Side-chain swaps in a nanobody modelled against a Sphingomonas UrcA family protein

The starting design is a 126-residue nanobody that sits against its target, a UrcA family protein from Sphingomonas, through its CDR2 and CDR3 loops. Every structure and outcome here comes from computation, with no laboratory measurement behind it.

Target sequence: MLLMLQSAPPAPPPEEEILVLSRKMRLIEVDIKAPRRRGKLVLERCRVTNPTGRPELDAIPCEAARACMLDNPATRKQLSQCVEDKAQVRLDAVVAAWRTAA

Starting nanobody: QVQLVESGGGSVQAGGSLRLSCAASGNISDNMLFGWFRQAPGKEREGVAALYVPYDVAYYADSVKGRFTVSLDNAKNTVYLQMNSLKPEDTALYYCAARHAKFPFLPWFKEVYDYWGQGTQVTVSA

This is the structural model for those sequences.
Amino acid sequence: MLLMLQSAPPAPPPEEEILVLSRKMRLIEVDIKAPRRRGKLVLERCRVTNPTGRPELDAIPCEAARACMLDNPATRKQLSQCVEDKAQVRLDAVVAAWRTAA
Amino acid sequence: QVQLVESGGGSVQAGGSLRLSCAASGNISDNMLFGWFRQAPGKEREGVAALYVPYDVAYYADSVKGRFTVSLDNAKNTVYLQMNSLKPEDTALYYCAARHAKFPFLPWFKEVYDYWGQGTQVTVSA
Repeated sequence: MLLMLQSAPPAPPPEEEILVLSRKMRLIEVDIKAPRRRGKLVLERCRVTNPTGRPELDAIPCEAARACMLDNPATRKQLSQCVEDKAQVRLDAVVAAWRTAA
Repeated sequence: QVQLVESGGGSVQAGGSLRLSCAASGNISDNMLFGWFRQAPGKEREGVAALYVPYDVAYYADSVKGRFTVSLDNAKNTVYLQMNSLKPEDTALYYCAARHAKFPFLPWFKEVYDYWGQGTQVTVSA
């Protein structure tokens, strides 16, 4: 059996950079296409267009969108609110993990 | 409850400029997302520009980049759309929209905006 080498997680940013990175994440632009097909929203595209450069932050909007789709949102407004709520939770978790590792 | 009132529309020749205003009142929060939309006859309402009030960050549709500028006057709670180098295809009814937003993820989806103005007409003649 071949052992897979795992890369080390990136070092947490210094405390003074955490606020800057959090603000950059709040300004992430997301290209989302969620048309209605057969009466249900379908997530056809989710792409971050202005990444922060931190993969753990840049993954947040589209991971949130995919997670929200599991709840079958009835409208794009419901999807948007769910994405914002889950993005906030995920951002808080990333920041907490950074502060714990520091 | 947020109320939005647009003004500043009118008629102008191609190459001209207009400045639209959107006066906002009511329950304004620190995390407003404002959007400018337009609708030409027989076409769908489309997003033109947006302003995320935290950090004063503006977004523009490709068709207006370099020609239109959105800004906010905090003292007056008024969002402006400065439209330069106007073209006949900019002719439309222009709407101001707003919502409270934790993130500006979906600035172009008209469905996510809770508050809308009545619209102001912009007509650009050749």

Residues are numbered sequentially along each chain, not by an antibody scheme. In the binder's CDR2, Y52, Y55 and V57 gather around target L27, and Y59 rests on target E29. In CDR3, F103, F105 and L106 cover a largely nonpolar target surface that includes M25, V30, I32, P61, V83 and A87. Binder R99, K102, E111 and D114 form salt bridges with target E84, D85, R76 and K77, respectively. Each round applies its swaps to the running best, initially this design, and is compared with it.

Round 1. Y52->F/Y55->V/F105->Y comes out behind in the prediction. In the binder, V55 keeps the tyrosine's partners, F52 shifts from target L27 to R26, and Y105 loses target A87. Binder N31 gains a hydrogen bond to target R26, but the salt bridge to target D85 disappears. The added hydroxyl at 105 may suit its nonpolar surroundings poorly, though no swap is tested alone.

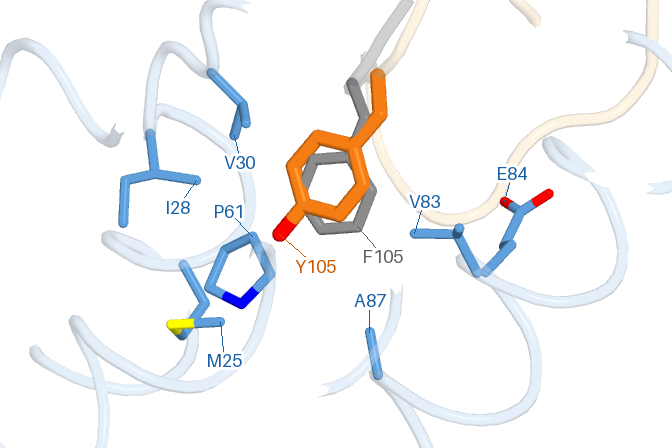
Binder F105->Y near target V30, P61, V83 and A87, with the old side chain gray, the new one orange and target residues blue. Each close-up shows one of several predicted models, with close polar atoms joined by dashes; the text follows the consensus of the predictions, so the two can differ.

Round 2. With N31->I/Y55->F/K102->L, the prediction falls far behind and yields no reliable placement of the nanobody. Previously, binder Y55 lay against target R23, R26 and L27, K102 paired with target D85, and N31 had no stable partner. Without new contacts to inspect, the cause remains open.

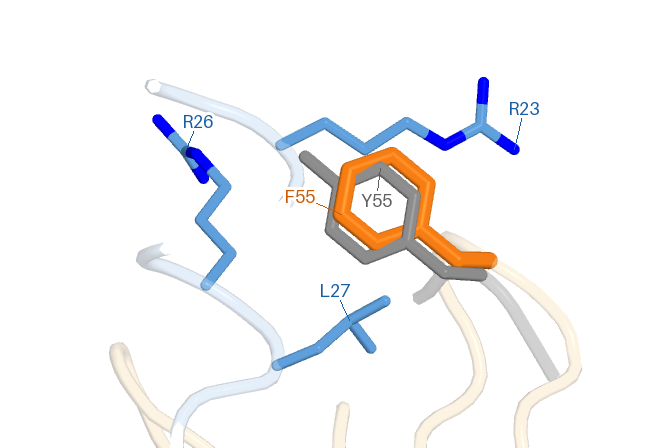
Binder Y55->F beside target R23, R26 and L27.

Round 3. K102->L/P107->N comes out about level, and the starting design stays. Binder L102 keeps the backbone hydrogen bonds to target R26 and E84, trading the D85 salt bridge for packing against E84. Position 107 makes no lasting contact either way. The lysine's charge therefore appears dispensable.

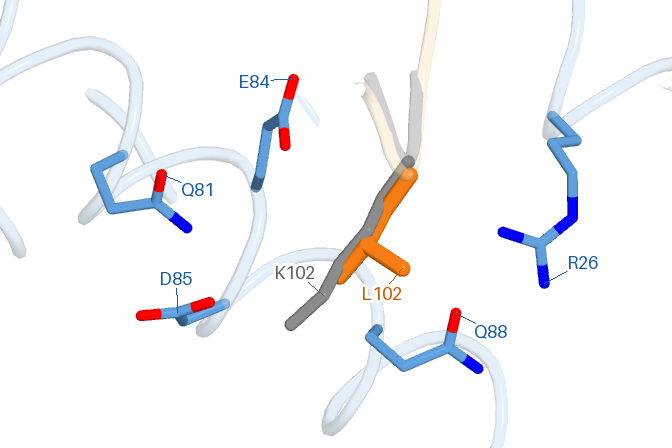
Binder K102->L among target R26, E84, D85 and Q88.

Round 4. The prediction puts Y55->N/F105->E far behind, with no dependable docked arrangement. The binder gives up an aromatic ring on target R23, R26 and L27, and another on target V30, P61, V83 and A87. Burying a glutamate in that second, nonpolar patch is probably costly, although the asparagine may share the blame.

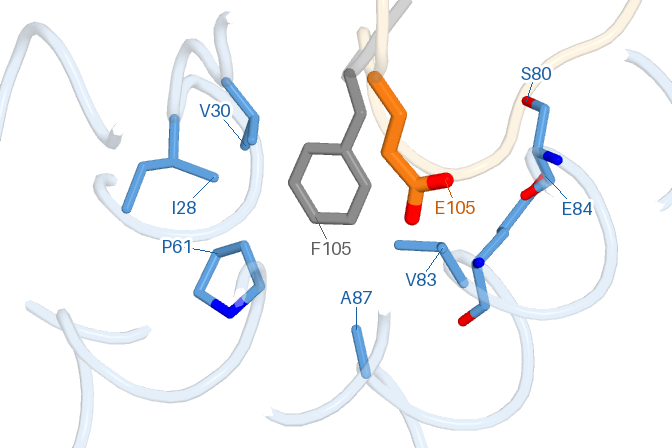
Binder F105->E with target V30, P61, V83 and A87.

Round 5. Y59->T/F109->S ends up behind. The binder's original rings lay against target E29 and R76, respectively, which the short replacements only graze. Binder Y52 also leaves target L27. Reduced reach plausibly outweighs the new contacts that binder F105 makes with target I28 and E84.

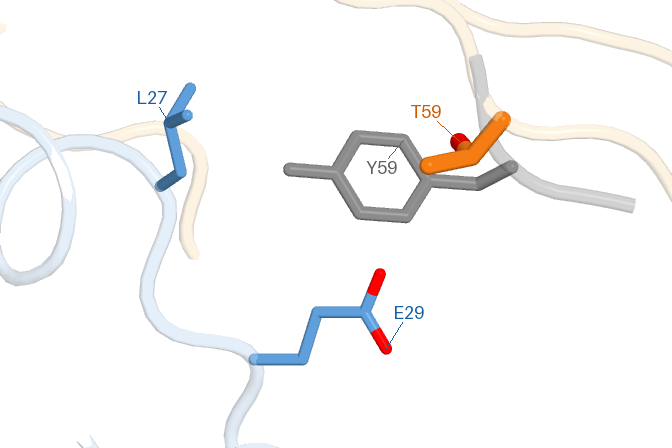
Binder Y59->T next to target L27 and E29.

Round 6. Y52->F/Y55->L/F103->M comes out far behind, and the modelled complex is too uncertain to read. Both binder tyrosines had touched target L27, while F103 spanned target M25, R26, E84, A87 and Q88. The replacements are all hydrophobic, which suggests that hydrophobicity alone is insufficient here.

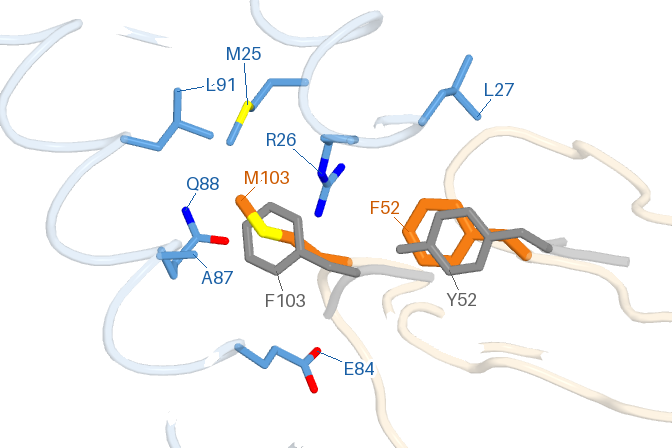
Binder F103->M and Y52->F near target M25, R26, L27, A87 and Q88.

Round 7. M32->N/H100->T/L106->F comes out ahead in the prediction and becomes the running best. Binder F106 retains the leucine's contacts with target I32 and S80 and extends to V30 and V83, apparently filling more of the space between strand and helix. Binder Y59 gains a hydrogen bond to the backbone of target L27, while Y52 loses its packing there. Positions 32 and 100 have no stable target contact before or after, so the ring is the likeliest contributor, though it is not isolated.

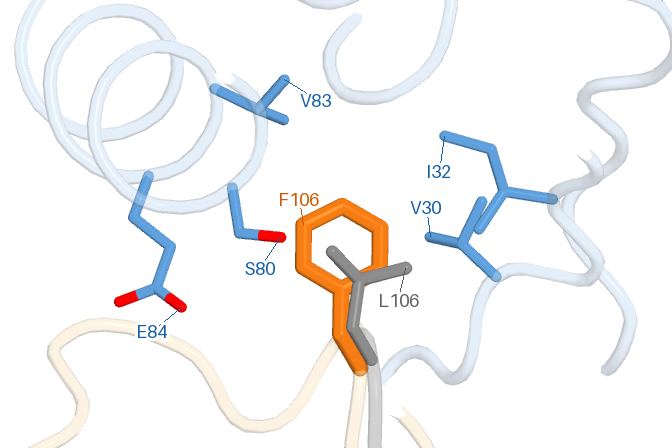
Binder L106->F among target V30, I32, S80 and V83.

Round 8. F105->L/F109->M/V112->K lands far behind the new running best. Binder F105 had covered target M25, I28, V30, P61, V83 and A87 and made a backbone hydrogen bond with V30, whereas leucine touches only I28. Binder M109 exchanges target I32 for S80, and K112 gains a salt bridge to target E84. That ion pair seems unable to offset the lost packing and the loosening of CDR2 from target L27.

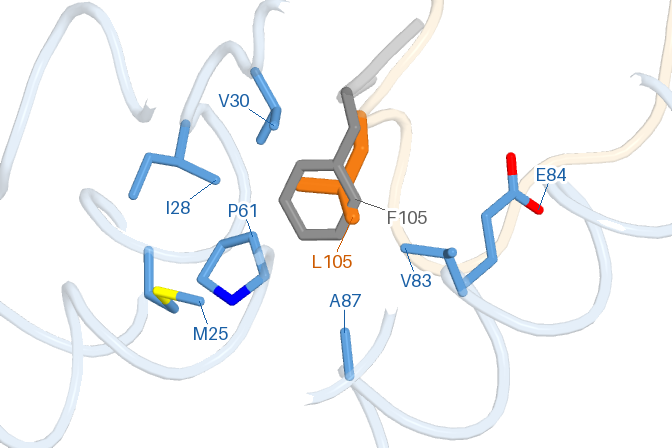
Binder F105->L with target M25, I28, V30, P61 and V83.

Round 9. For R99->H/D114->G the prediction is essentially unchanged, and the swaps are not kept. Binder H99 replaces the salt bridge to target E84 with a hydrogen bond, and G114 gives up the bridge to target K77. These pairs appear to add little, perhaps because water competes for the charges.

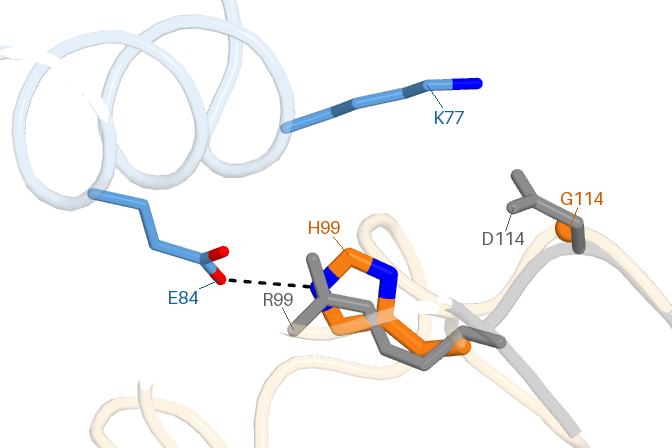
Binder R99->H and D114->G beside target E84 and K77.

Round 10. Y55->R/R99->E/F106->R drops far behind, leaving no trustworthy model of the complex. On the earlier geometry, binder R55 would face target R23 and R26, E99 would face target E84, and R106 would crowd target V30, I32 and V83. Either like-charge repulsion or a buried charge could account for the result.

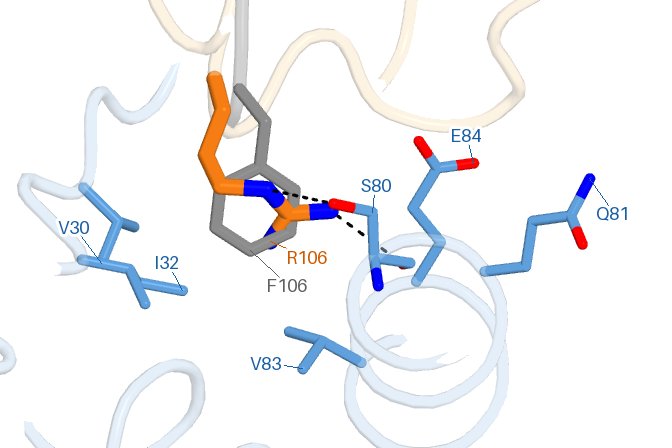
Binder F106->R near target V30, I32, S80 and V83.

Round 11. V57->G/K102->L comes out far ahead in the prediction, and both swaps are carried forward. Binder G57 only brushes target L27, where valine had packed. Binder L102 drops the salt bridge to target D85, packs against E84 and makes backbone hydrogen bonds to R26 as well as E84. Because the same leucine was part of a level result in round 3, the gain may depend on the glycine or on the swaps from round 7. The contacts alone do not explain its size.

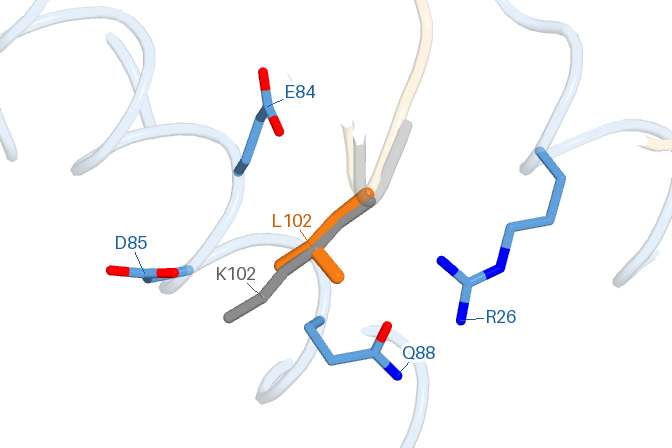
Binder K102->L with target R26, E84, D85 and Q88.

Round 12. Y55->F/L102->K/F106->G finishes far behind. Binder F55 keeps the same partners and K102 recovers the salt bridge to target D85, but G106 surrenders the packing against target V30, I32, S80 and V83. Neighbouring F105 also loses target M25 and its backbone bond to V30. The emptied space at 106 is a plausible cause, although the other swaps may contribute.

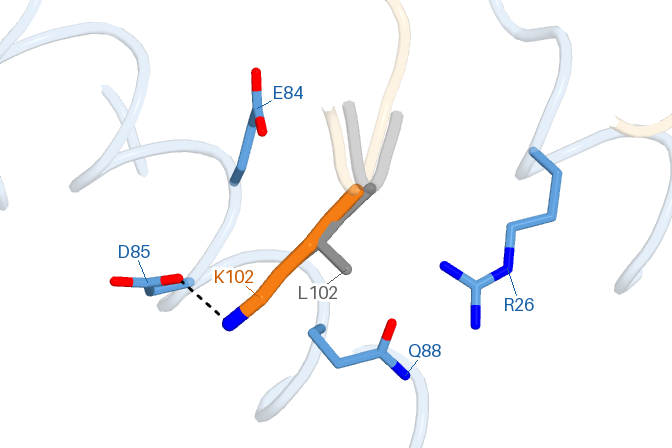
Binder L102->K beside target R26, E84 and D85.

Round 13. The prediction places N31->I/P107->N/F109->D ahead, making it the running best. Binder D109 leaves target I32 but still packs against R76 and now forms a salt bridge with it, which the serine and methionine tried earlier could not. Binder N107 lets go of target E29, and position 31 still has no stable partner. Binder F106 exchanges target V30 for L79, and hydrogen bonds to target E29 and V30 are lost. Charge pairing is a reasonable, if unproven, source of the gain.

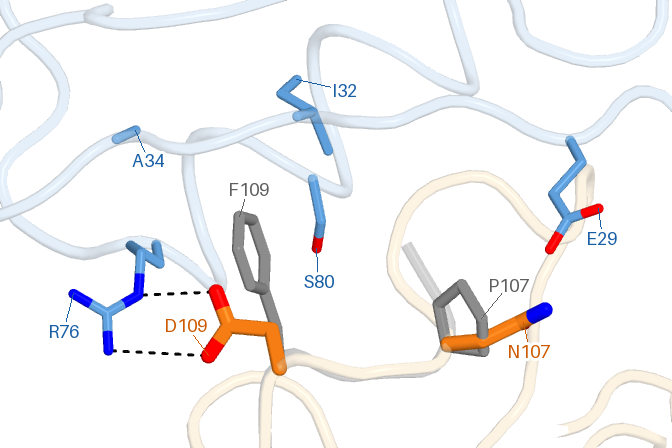
Binder F109->D and P107->N with target E29, I32 and R76.

Round 14. Y59->H/F103->Q/F105->T comes out far behind, and no credible binding position emerges. Binder Y59 had hydrogen-bonded to the backbone of target L27, while the two phenylalanines covered the target from M25 and V30 across to A87 and L91. Smaller polar side chains probably cannot bury that surface.

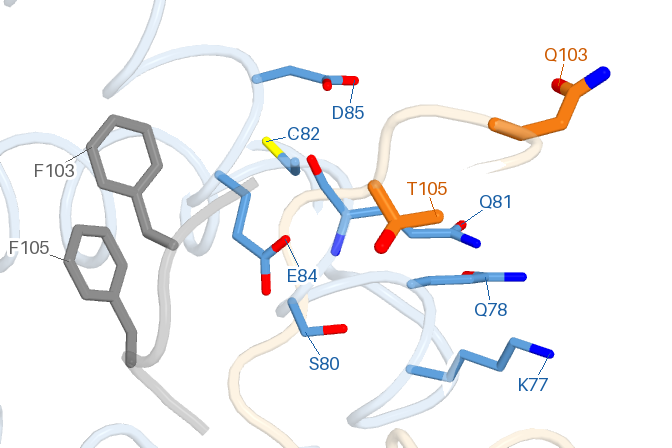
Binder F105->T and F103->Q, with the variant laid onto the earlier design's pose, shown with target S80, Q81, E84 and D85.

Round 15. Y55->N/L102->P/F103->A also trails far behind, without a reliable docked structure. The binder loses its rings over target L27 and A87. In addition, proline has no backbone NH and restricts the loop, which could disturb the hydrogen bonds from position 102 to target R26 and E84.

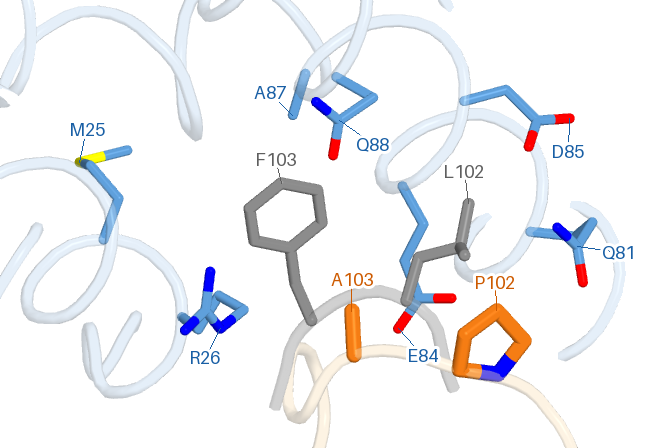
Binder F103->A and L102->P near target M25, R26, E84 and A87.

Round 16. With Y55->L/P104->Y/F105->L, the design comes out far behind in the prediction. Binder L55 keeps its partners, and Y104 stays on target L27 while replacing packing on R26 with a backbone hydrogen bond. Binder L105 holds target V30 and P61 but loses I28, V83 and A87. As in round 8, leucine seems too small for this patch.

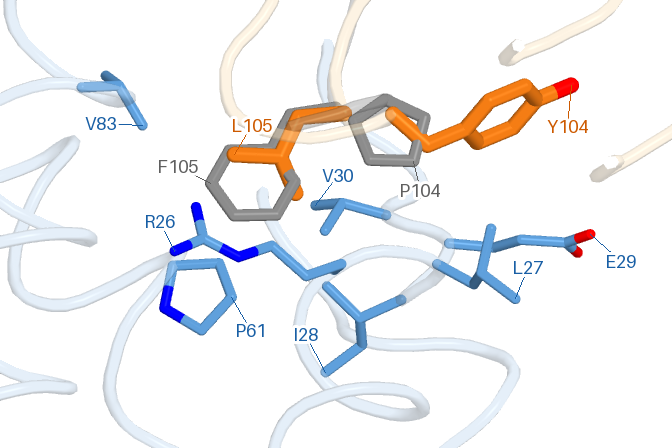
Binder F105->L and P104->Y with target R26, L27, V30, P61 and V83.

The best design overall is that of round 13, which carries N31->I/M32->N/V57->G/H100->T/K102->L/L106->F/P107->N/F109->D. It comes out far ahead of the start in the prediction, with a confidently modelled interface.

Final nanobody: QVQLVESGGGSVQAGGSLRLSCAASGNISDINLFGWFRQAPGKEREGVAALYVPYDGAYYADSVKGRFTVSLDNAKNTVYLQMNSLKPEDTALYYCAARTALFPFFNWDKEVYDYWGQGTQVTVSA

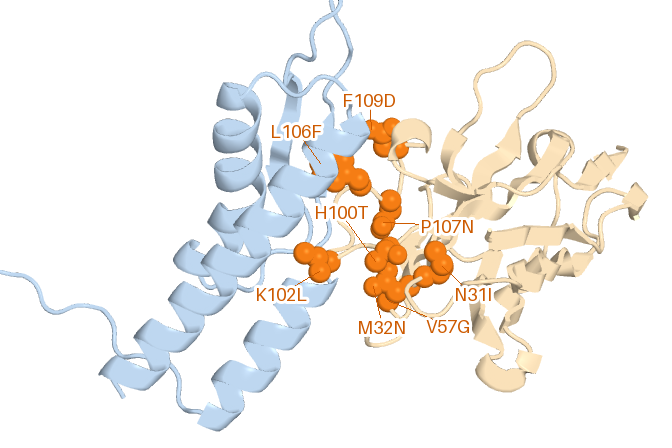
The whole final complex, with the target pale blue, the binder pale orange and side chains that differ from the start as orange spheres.

The predictions favor an aromatic core in the binder's CDR3: F103 against target M25, A87, Q88 and L91, F105 against target I28, V30, P61, V83 and A87, and F106 against target I32, L79, S80 and V83. In CDR2 they favor tyrosine at 55, over target R23, R26 and L27, and at 59, beside target L27 and E29. Every design that alters 55, 59, 103 or 105 falls behind, though always with other swaps present, so individual contributions remain uncertain.

Around that core, the predictions favor leucine at binder 102, with its backbone free to hydrogen-bond, together with glycine at 57, and acidic side chains at 109 and 111 facing target R76. The salt bridges from binder 99, 102 and 114 appear less important. The changes to avoid are shrinking the core rings, placing polar or charged groups on the target's nonpolar patch, and setting like charges opposite each other.